# Fitting a helical minibinder to a PD(D/E)XK endonuclease domain

How does a small, stiff helical protein cover a patch of bulky aromatic side chains while also satisfying the charges around it? That is the problem posed by this site on a PD(D/E)XK endonuclease domain-containing protein from Gammaproteobacteria. Tryptophans and phenylalanines offer hydrophobic surface, while arginines and acidic residues need polar partners or access to water. Every structure here is computed, and every effect on binding is a prediction rather than a measurement.

Target sequence: MTKAKSQFVGAAGQYYVCYELARRGIHASLTVGNAPAVDIVAAKADGSRSLSIQVKTSRGAYRRQRYGREGCEWDVGAGAIGKHSPTLWYALVDLQKRSGQPPRVFIVPSFWVSEFVLPSFSRKVFFLPATAWELTEARWDRLVACLDGEPESDDFATHWPADRLVRWGVSNA

Starting binder, 63 residues: MTELEFFRDIAEHAMEILRNHPDSPEFRLYVALNIWILAYLLKKDPSPEKERLLEEVIELYDR

Structure prediction before any mutation:
Amino acid sequence: MTKAKSQFVGAAGQYYVCYELARRGIHASLTVGNAPAVDIVAAKADGSRSLSIQVKTSRGAYRRQRYGREGCEWDVGAGAIGKHSPTLWYALVDLQKRSGQPPRVFIVPSFWVSEFVLPSFSRKVFFLPATAWELTEARWDRLVACLDGEPESDDFATHWPADRLVRWGVSNA
Amino acid sequence: MTELEFFRDIAEHAMEILRNHPDSPEFRLYVALNIWILAYLLKKDPSPEKERLLEEVIELYDR
């Protein structure tokens, strides 16, 4: 895929996420440049709270069977590893280009992406099993709750000692 | 499928992977994600059976 075609894929995902936020009354601003490395800053209309969204878009994320289970996967890049925050979220977009069906969007906490990327491959891929779809697909309500002052805690890291995270192959730096 | 059946399905899937691929870093990282999903589900709706299932997965993972 050419660089120009990849640029349009990414833009389509970003615009679609902005569309979904706007119809829910959430201000969304696309960021520019390489720093900070987030695509969207989302805020309540009164500006009282905001959060950051990193958008990752695939023309076709669906995989019939990986690790013995269907799911979706995205190239999230090495920059995602070890970088998370309660106010940083991923919107993982499957454009479903081949079937022509509407995009699917999965709202995923940054901790999942930052800590569970497959580091052994040249491409840094996050695989979301279908068993996680109900927790994540079209869960715009999770972003709304975060903006309403009920951010989801990443306190799961505090329930799991750092040595256990290292044993799982998850970066603790 | 009940919430417990769903939780058990994820746990059994993770344990099957560990039995079949005990030394693969790739499969072990995927299992770690499933352990995190199970921990998330447990926190949102705690029960003793979910705690027992999650502990079984973790014990197998640590062997």

Each mutant is made from the best design so far, the incumbent, and compared with it.

## 1. D9E

D9, on the binder's first helix, forms a salt bridge with target R69. Lengthened to glutamate, it gives a mutant that scores far below the incumbent. The bridge survives, but the binder shifts: its I37 leaves target W112, and its Y40 loses hydrogen bonds to target R142 and E152. Accommodating the extra methylene may pull distant contacts out of register.

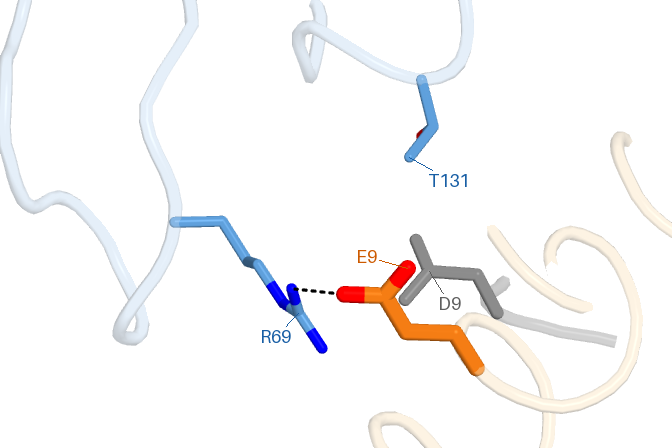
D9E near target R69 and T131, with the old side chain gray, the new one orange and target residues blue. Here and below, any dashes link polar atoms that lie close in one sampled model; the text counts only contacts that most of the models share.

## 2. Y40D, K43Q and D62E

Binder Y40 lies against target L135 and hydrogen-bonds to R142 and E152. Binder K43 pairs with target D155, and binder D62 with target R164 and R167. With all three changed, computed binding goes down sharply, and no reliable complex emerges. Losing a ring and a positive charge while adding a carboxylate near acidic residues could be responsible, though the effects cannot be separated.

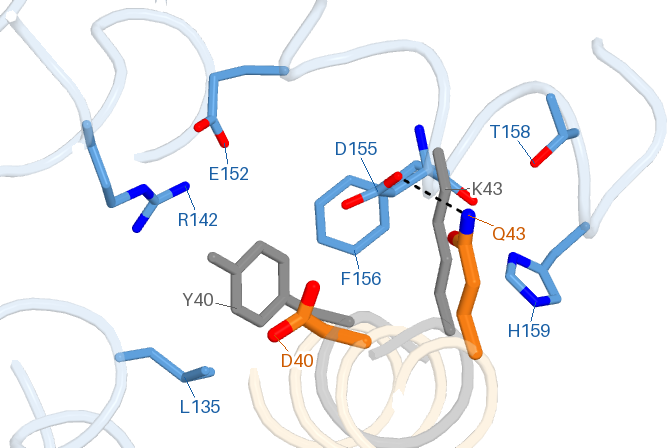
Y40D and K43Q with target residues including L135, R142, E152 and D155.

## 3. I35G and K43Q

This mutant removes the binder's I35 side chain, which touches target W168, and neutralizes the lysine facing target D155. It ranks far lower, and its placement on the target is uncertain. Glycine both gives up hydrophobic surface and tends to loosen a helix, which may compound the loss of the charge pair.

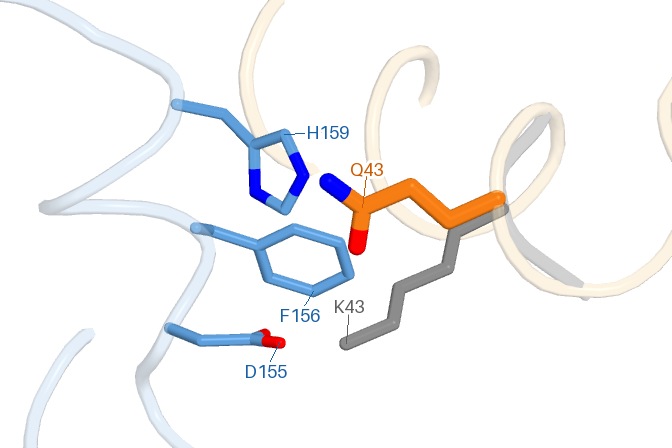
K43Q laid onto the incumbent's pose, beside target D155, F156 and H159.

## 4. Y30F and W36A

On the binder's second helix, Y30 rests against target Y67, F127 and P129, while binder W36 sits among target F111, W112, F116, F156 and W168. Trimming both is predicted to be severely damaging. No dependable binding mode remains to show whether the missing hydroxyl, the missing indole or their combination is responsible.

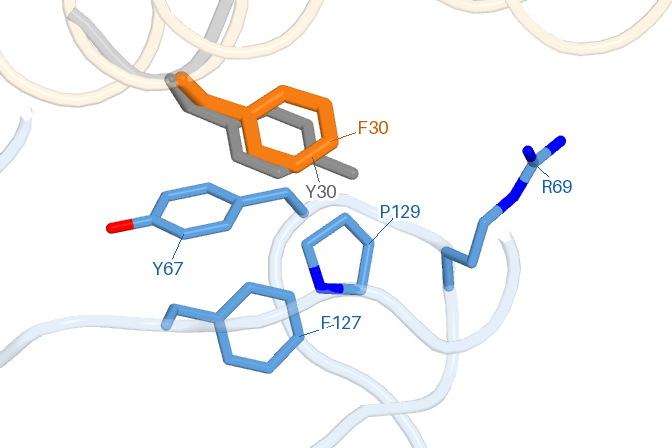
Y30F laid onto the incumbent's pose, with target Y67, R69, F127 and P129.

## 5. H13F and A32N

Binder H13 leans on target G68 and R69, and binder A32 meets target F116. The predicted effect of replacing both is strongly negative, with no clear docking position. Asparagine may be too polar for a spot against a phenyl ring, or phenylalanine may suit the target loop less well than histidine does.

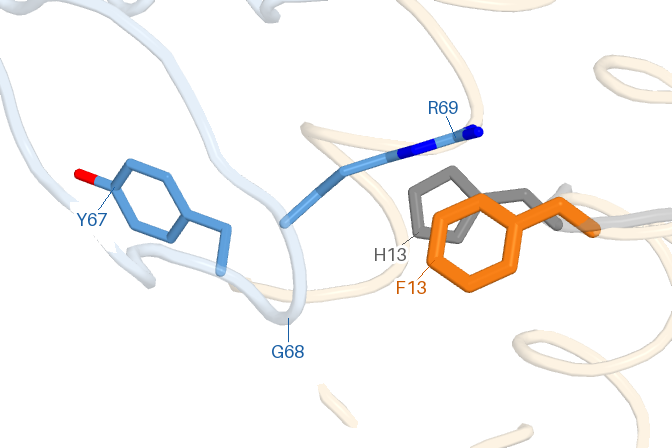
H13F beside target Y67, G68 and R69.

## 6. F6T

Threonine replaces binder F6, whose ring covers target T131. The mutant scores above the starting design and becomes the incumbent. T6 only grazes the same target residue, so the contacts do not explain the gain. They suggest merely that the ring is dispensable in this sequence.

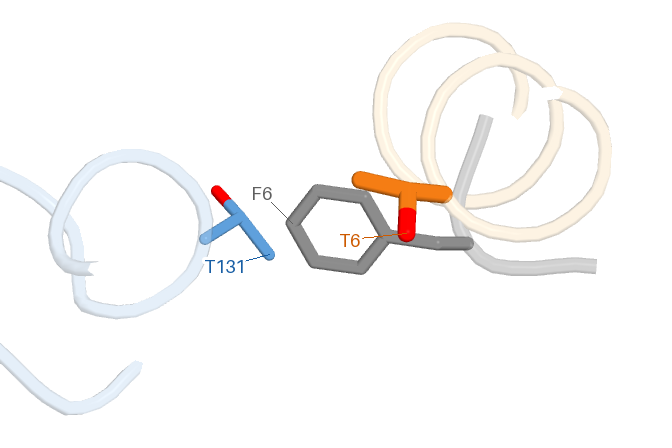
F6T next to target T131.

## 7. S24D and L29I

S24 lies in a binder loop with no lasting target contact, whereas L29, on the second helix, touches target F116, V117 and L118. Computed binding goes up, and both mutations are carried forward.

I29 keeps target F116 and L118 and trades V117 for P119; binder D24 remains unengaged. Isoleucine branches closer to the backbone and may fit this target loop better, but an indirect contribution from the aspartate is also possible.

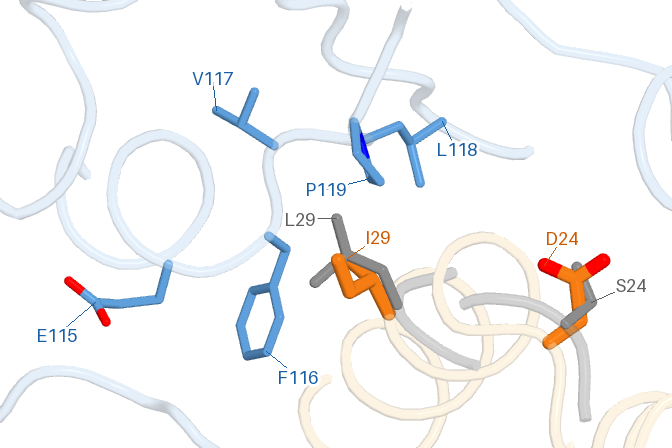
L29I and S24D with the target stretch from E115 to P119.

## 8. W36A

In the incumbent, binder W36 contacts target F111, W112, F116, F156, W160 and L165. Cutting it back to alanine, this time alone, is predicted to be advantageous, and the mutant takes over.

A36 still reaches target F116 and F156. Elsewhere, binder I35, I37 and Y61 gain contacts with target F156, A132 and W160, respectively. The smaller residue probably lets its neighbors settle against the target. Alanine here is therefore not inherently harmful, which casts suspicion on Y30F in mutant 4, although the surrounding sequence has changed since then.

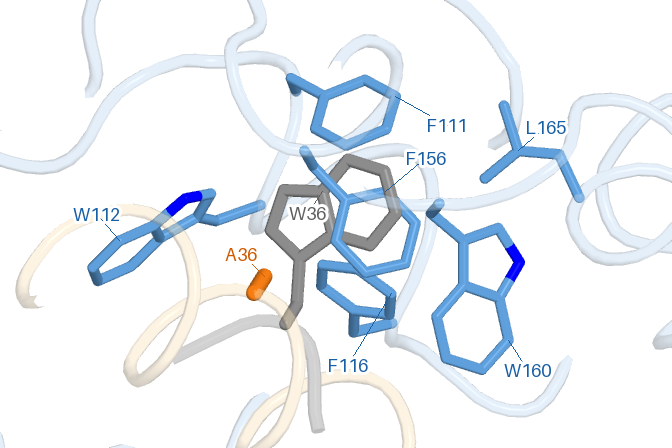
W36A among target F111, W112, F116, F156, W160 and L165.

## 9. F27L

Binder F27, which lies against target Y67, becomes leucine. The ranking is essentially unchanged, so the incumbent stays. L27 keeps the contact, suggesting that an aliphatic group can do the ring's job. A new backbone hydrogen bond between binder D9 and target R69, and a contact from binder E26 to target P119, bring no evident benefit.

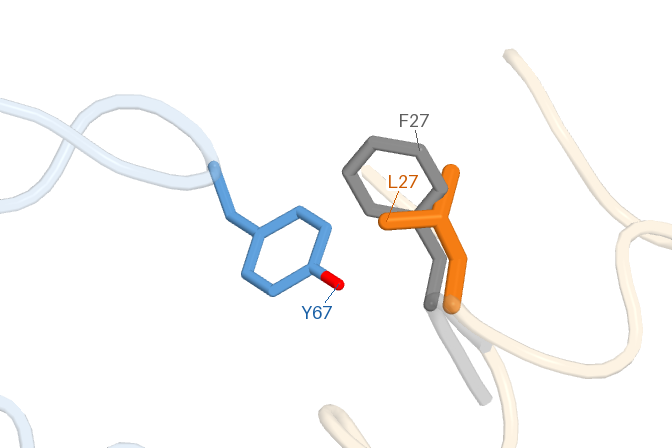
F27L beside target Y67.

## 10. E3S

E3, near the start of the binder's first helix, has no regular partner on the target. Serine is predicted to be tolerated, without a gain, and is not adopted. It finds no partner either, consistent with a position outside the interface.

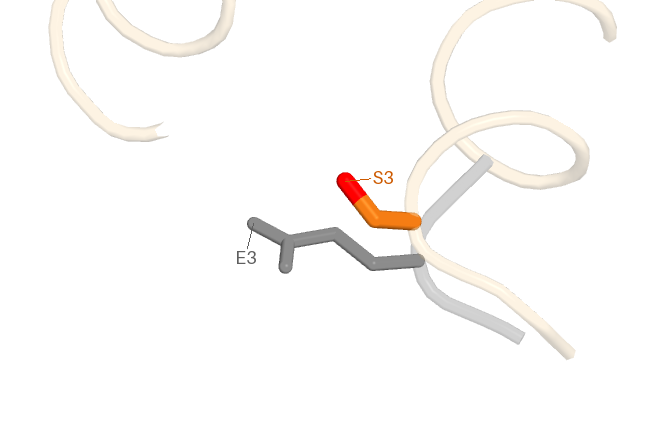
E3S, with no target residue close enough to draw.

## 11. Y30W, A36E and L41M

Binder Y30 contacts target Y67, F127 and P129; binder A36 faces target F116 and F156; and binder L41 touches target L135. The triple mutant ranks far lower and cannot be placed with confidence. Burying glutamate among aromatic rings is a plausible cause, since shedding water is costly for an unpaired charge, but the bulkier tryptophan or the methionine could contribute.

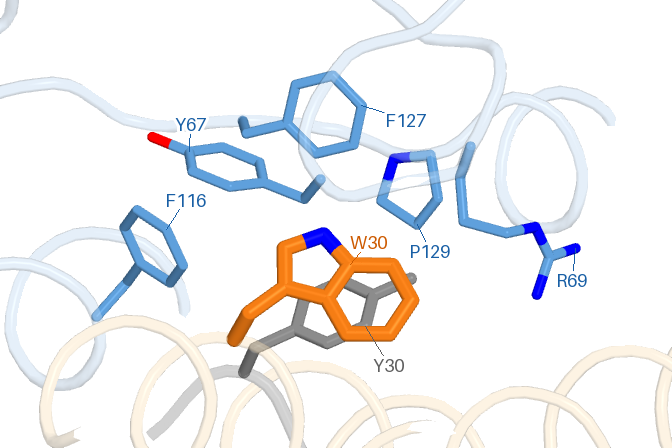
Y30W with target Y67, R69, F116, F127 and P129.

## 12. Y30G

Here the only mutation removes the binder tyrosine that spans target Y67, F127 and P129. Computed binding goes down steeply, leaving the complex poorly defined. This time the effect belongs to position 30. The ring probably anchors the binder between a target loop and strand, and glycine may also weaken the helix.

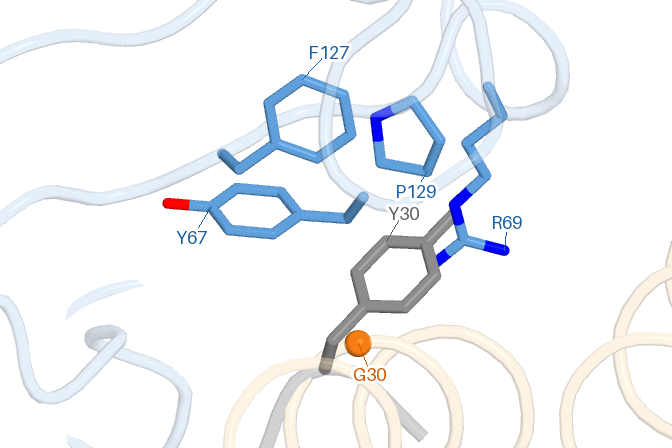
Y30G near target Y67, R69, F127 and P129.

## 13. N34R

Binder N34 only brushes target P129 and T131. With arginine in its place, the design scores far below the incumbent and has no trustworthy bound arrangement. The long side chain may lack room, or be repelled by nearby target R69. A position with little contact is not necessarily free to vary.

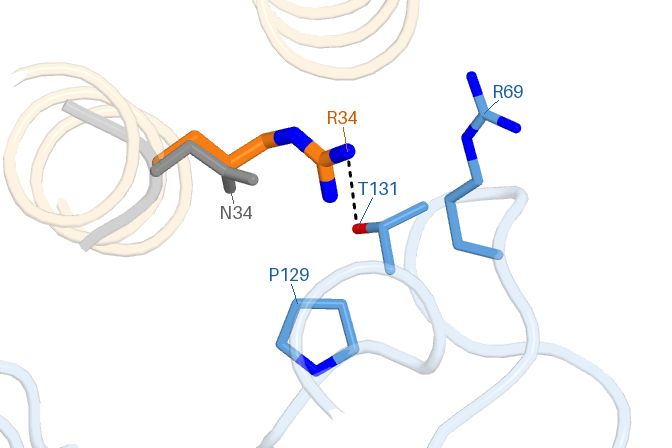
N34R with target R69, P129 and T131.

## 14. I35W, A39L and D62Y

Binder I35 meets target F156 and W160, binder A39 lightly touches target F156 and H159, and binder D62 bridges target R164 and R167. Enlarging all three has a strongly negative predicted effect.

The binder moves. Its W35 and L39 both reach target F116 and W168, with W35 hydrogen-bonding to the latter's backbone, but Y62 holds neither arginine. Binder E26 loses its hydrogen bond to target Y67, and binder I29 and Y30 part from target F116 and P129, respectively. The added bulk seems to buy new contacts at the expense of established ones.

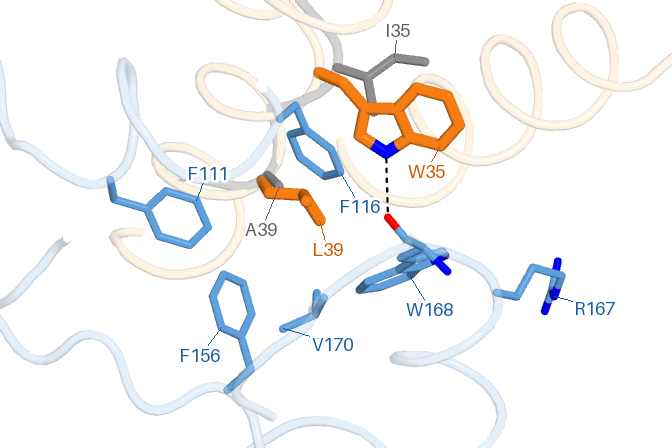
A39L and I35W, with the old binder laid onto the new pose, near target residues including F111, F116, F156 and W168.

## 15. E3S, L4M and T6F

In the incumbent, none of these first-helix residues contacts the target consistently. The mutant ranks higher, and all three mutations are kept. The restored F6 rests on target T131, and binder E26 gains target P119.

Earlier, removing this ring helped and E3S alone was neutral. The value of phenylalanine may depend on the rest of the sequence, or methionine may help indirectly; no single mutation can take the credit.

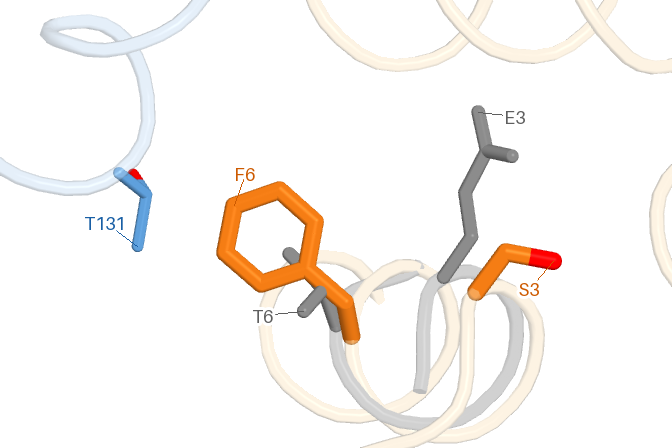
T6F and E3S with target T131.

## 16. F6L, L33H and A39V

Binder F6 touches target T131, binder L33 nestles among target W112, F116 and F126, and binder A39 skims target D155 and H159. Together the mutations are predicted to be damaging.

L6 keeps its target contact, and V39 reaches target F156 and W160. H33 exchanges target W112 for L128 and hydrogen-bonds to the F127 backbone. However, binder Y30 loses target P129, and binder I35 loses target F156. The new hydrogen bond may not repay the disturbed packing and the burial of a polar ring.

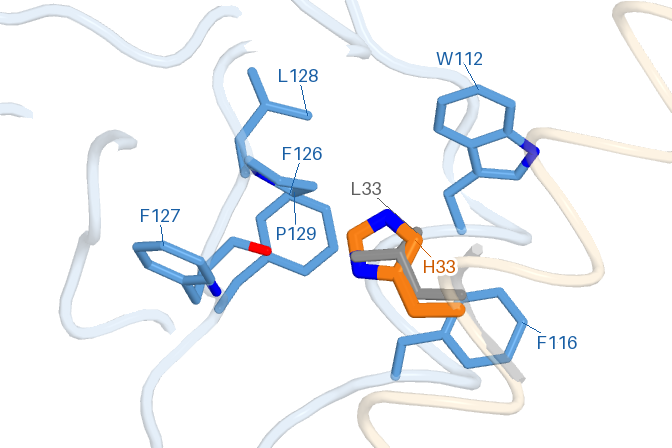
L33H among target residues including W112, F116, F126, F127 and L128.

## 17. I58V

On the binder's third helix, I58 lies against target W160 and R164. Valine scores about level with it, and the incumbent is retained. Both contacts persist, so the extra carbon appears to matter little. Elsewhere, binder K43 loses a hydrogen bond to target S153 without a clear penalty.

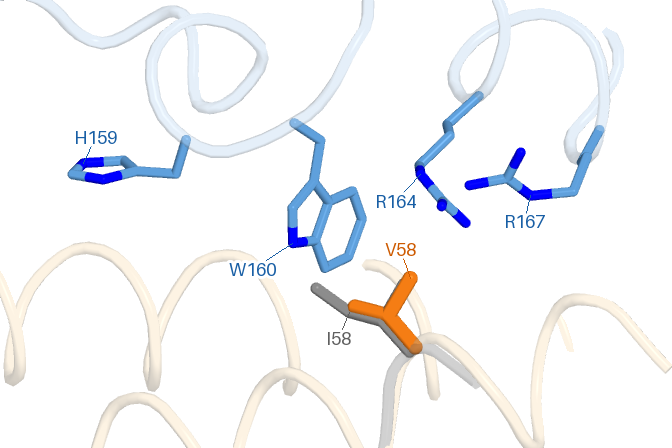
I58V with target H159, W160, R164 and R167.

## 18. F6E and I37L

Binder F6 covers target T131, while binder I37 fits against target W112, P129 and A132. Computed binding goes down when both are replaced.

E6 brings a negative charge close to target E134. L37 trades target P129 for T131, and although a few contacts form elsewhere, binder I35 loses target F156 and W160. Charge repulsion and altered packing are both plausible causes.

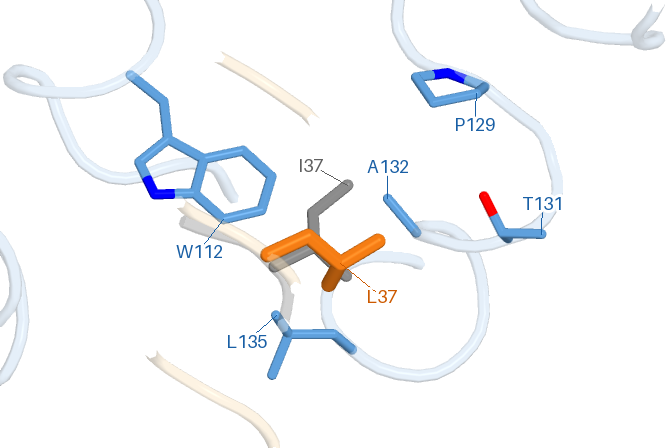
I37L with target W112, P129, T131, A132 and L135.

## What this target wants from a binder

The best design is mutant 15, which ranks far higher than the start and has a confidently predicted interface. It carries E3S, L4M, S24D, L29I and W36A, with position 6 back at phenylalanine.

Final sequence: MTSMEFFRDIAEHAMEILRNHPDDPEFRIYVALNIAILAYLLKKDPSPEKERLLEEVIELYDR

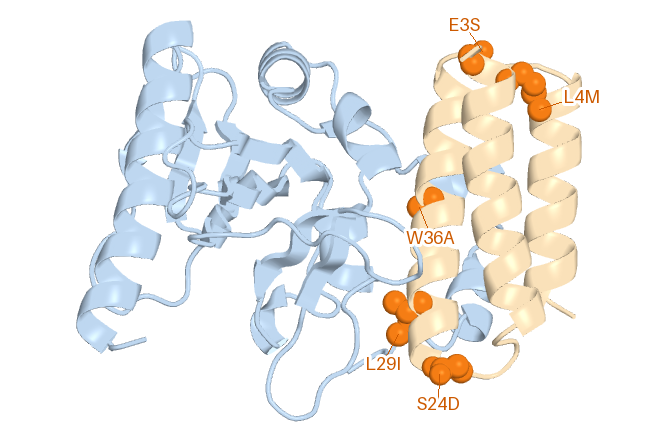
The final complex, with the target pale blue, the binder pale orange and side chains that differ from the start as orange spheres.

The predictions favor a largely hydrophobic second helix shaped around the target's rings. The clearest evidence supports keeping binder Y30 against target Y67, F127 and P129, and a small alanine at binder position 36 against target W112, F116 and F156. The binder's aliphatic I29, A32, L33, I35 and I37 complete this face, though they are only mutated in combinations. Its Y40 and L41 cover target L135, and its I58 and Y61 cover target W160.

Around that core, the favored design pairs binder D9 with target R69, E26 with target R66, K43 with target D155, and D62 with target R164 and R167. Binder positions 27 and 58 tolerate somewhat smaller hydrophobic residues, while the preference at position 6 may depend on context.

The predictions disfavor glutamate at binder position 9, glycine at 30 and arginine at 34. Less directly, they argue against polar groups or extra bulk in the hydrophobic face, and against acids near target carboxylates. They favor side chains that let the whole helix sit well, even when a larger one would touch more of the target.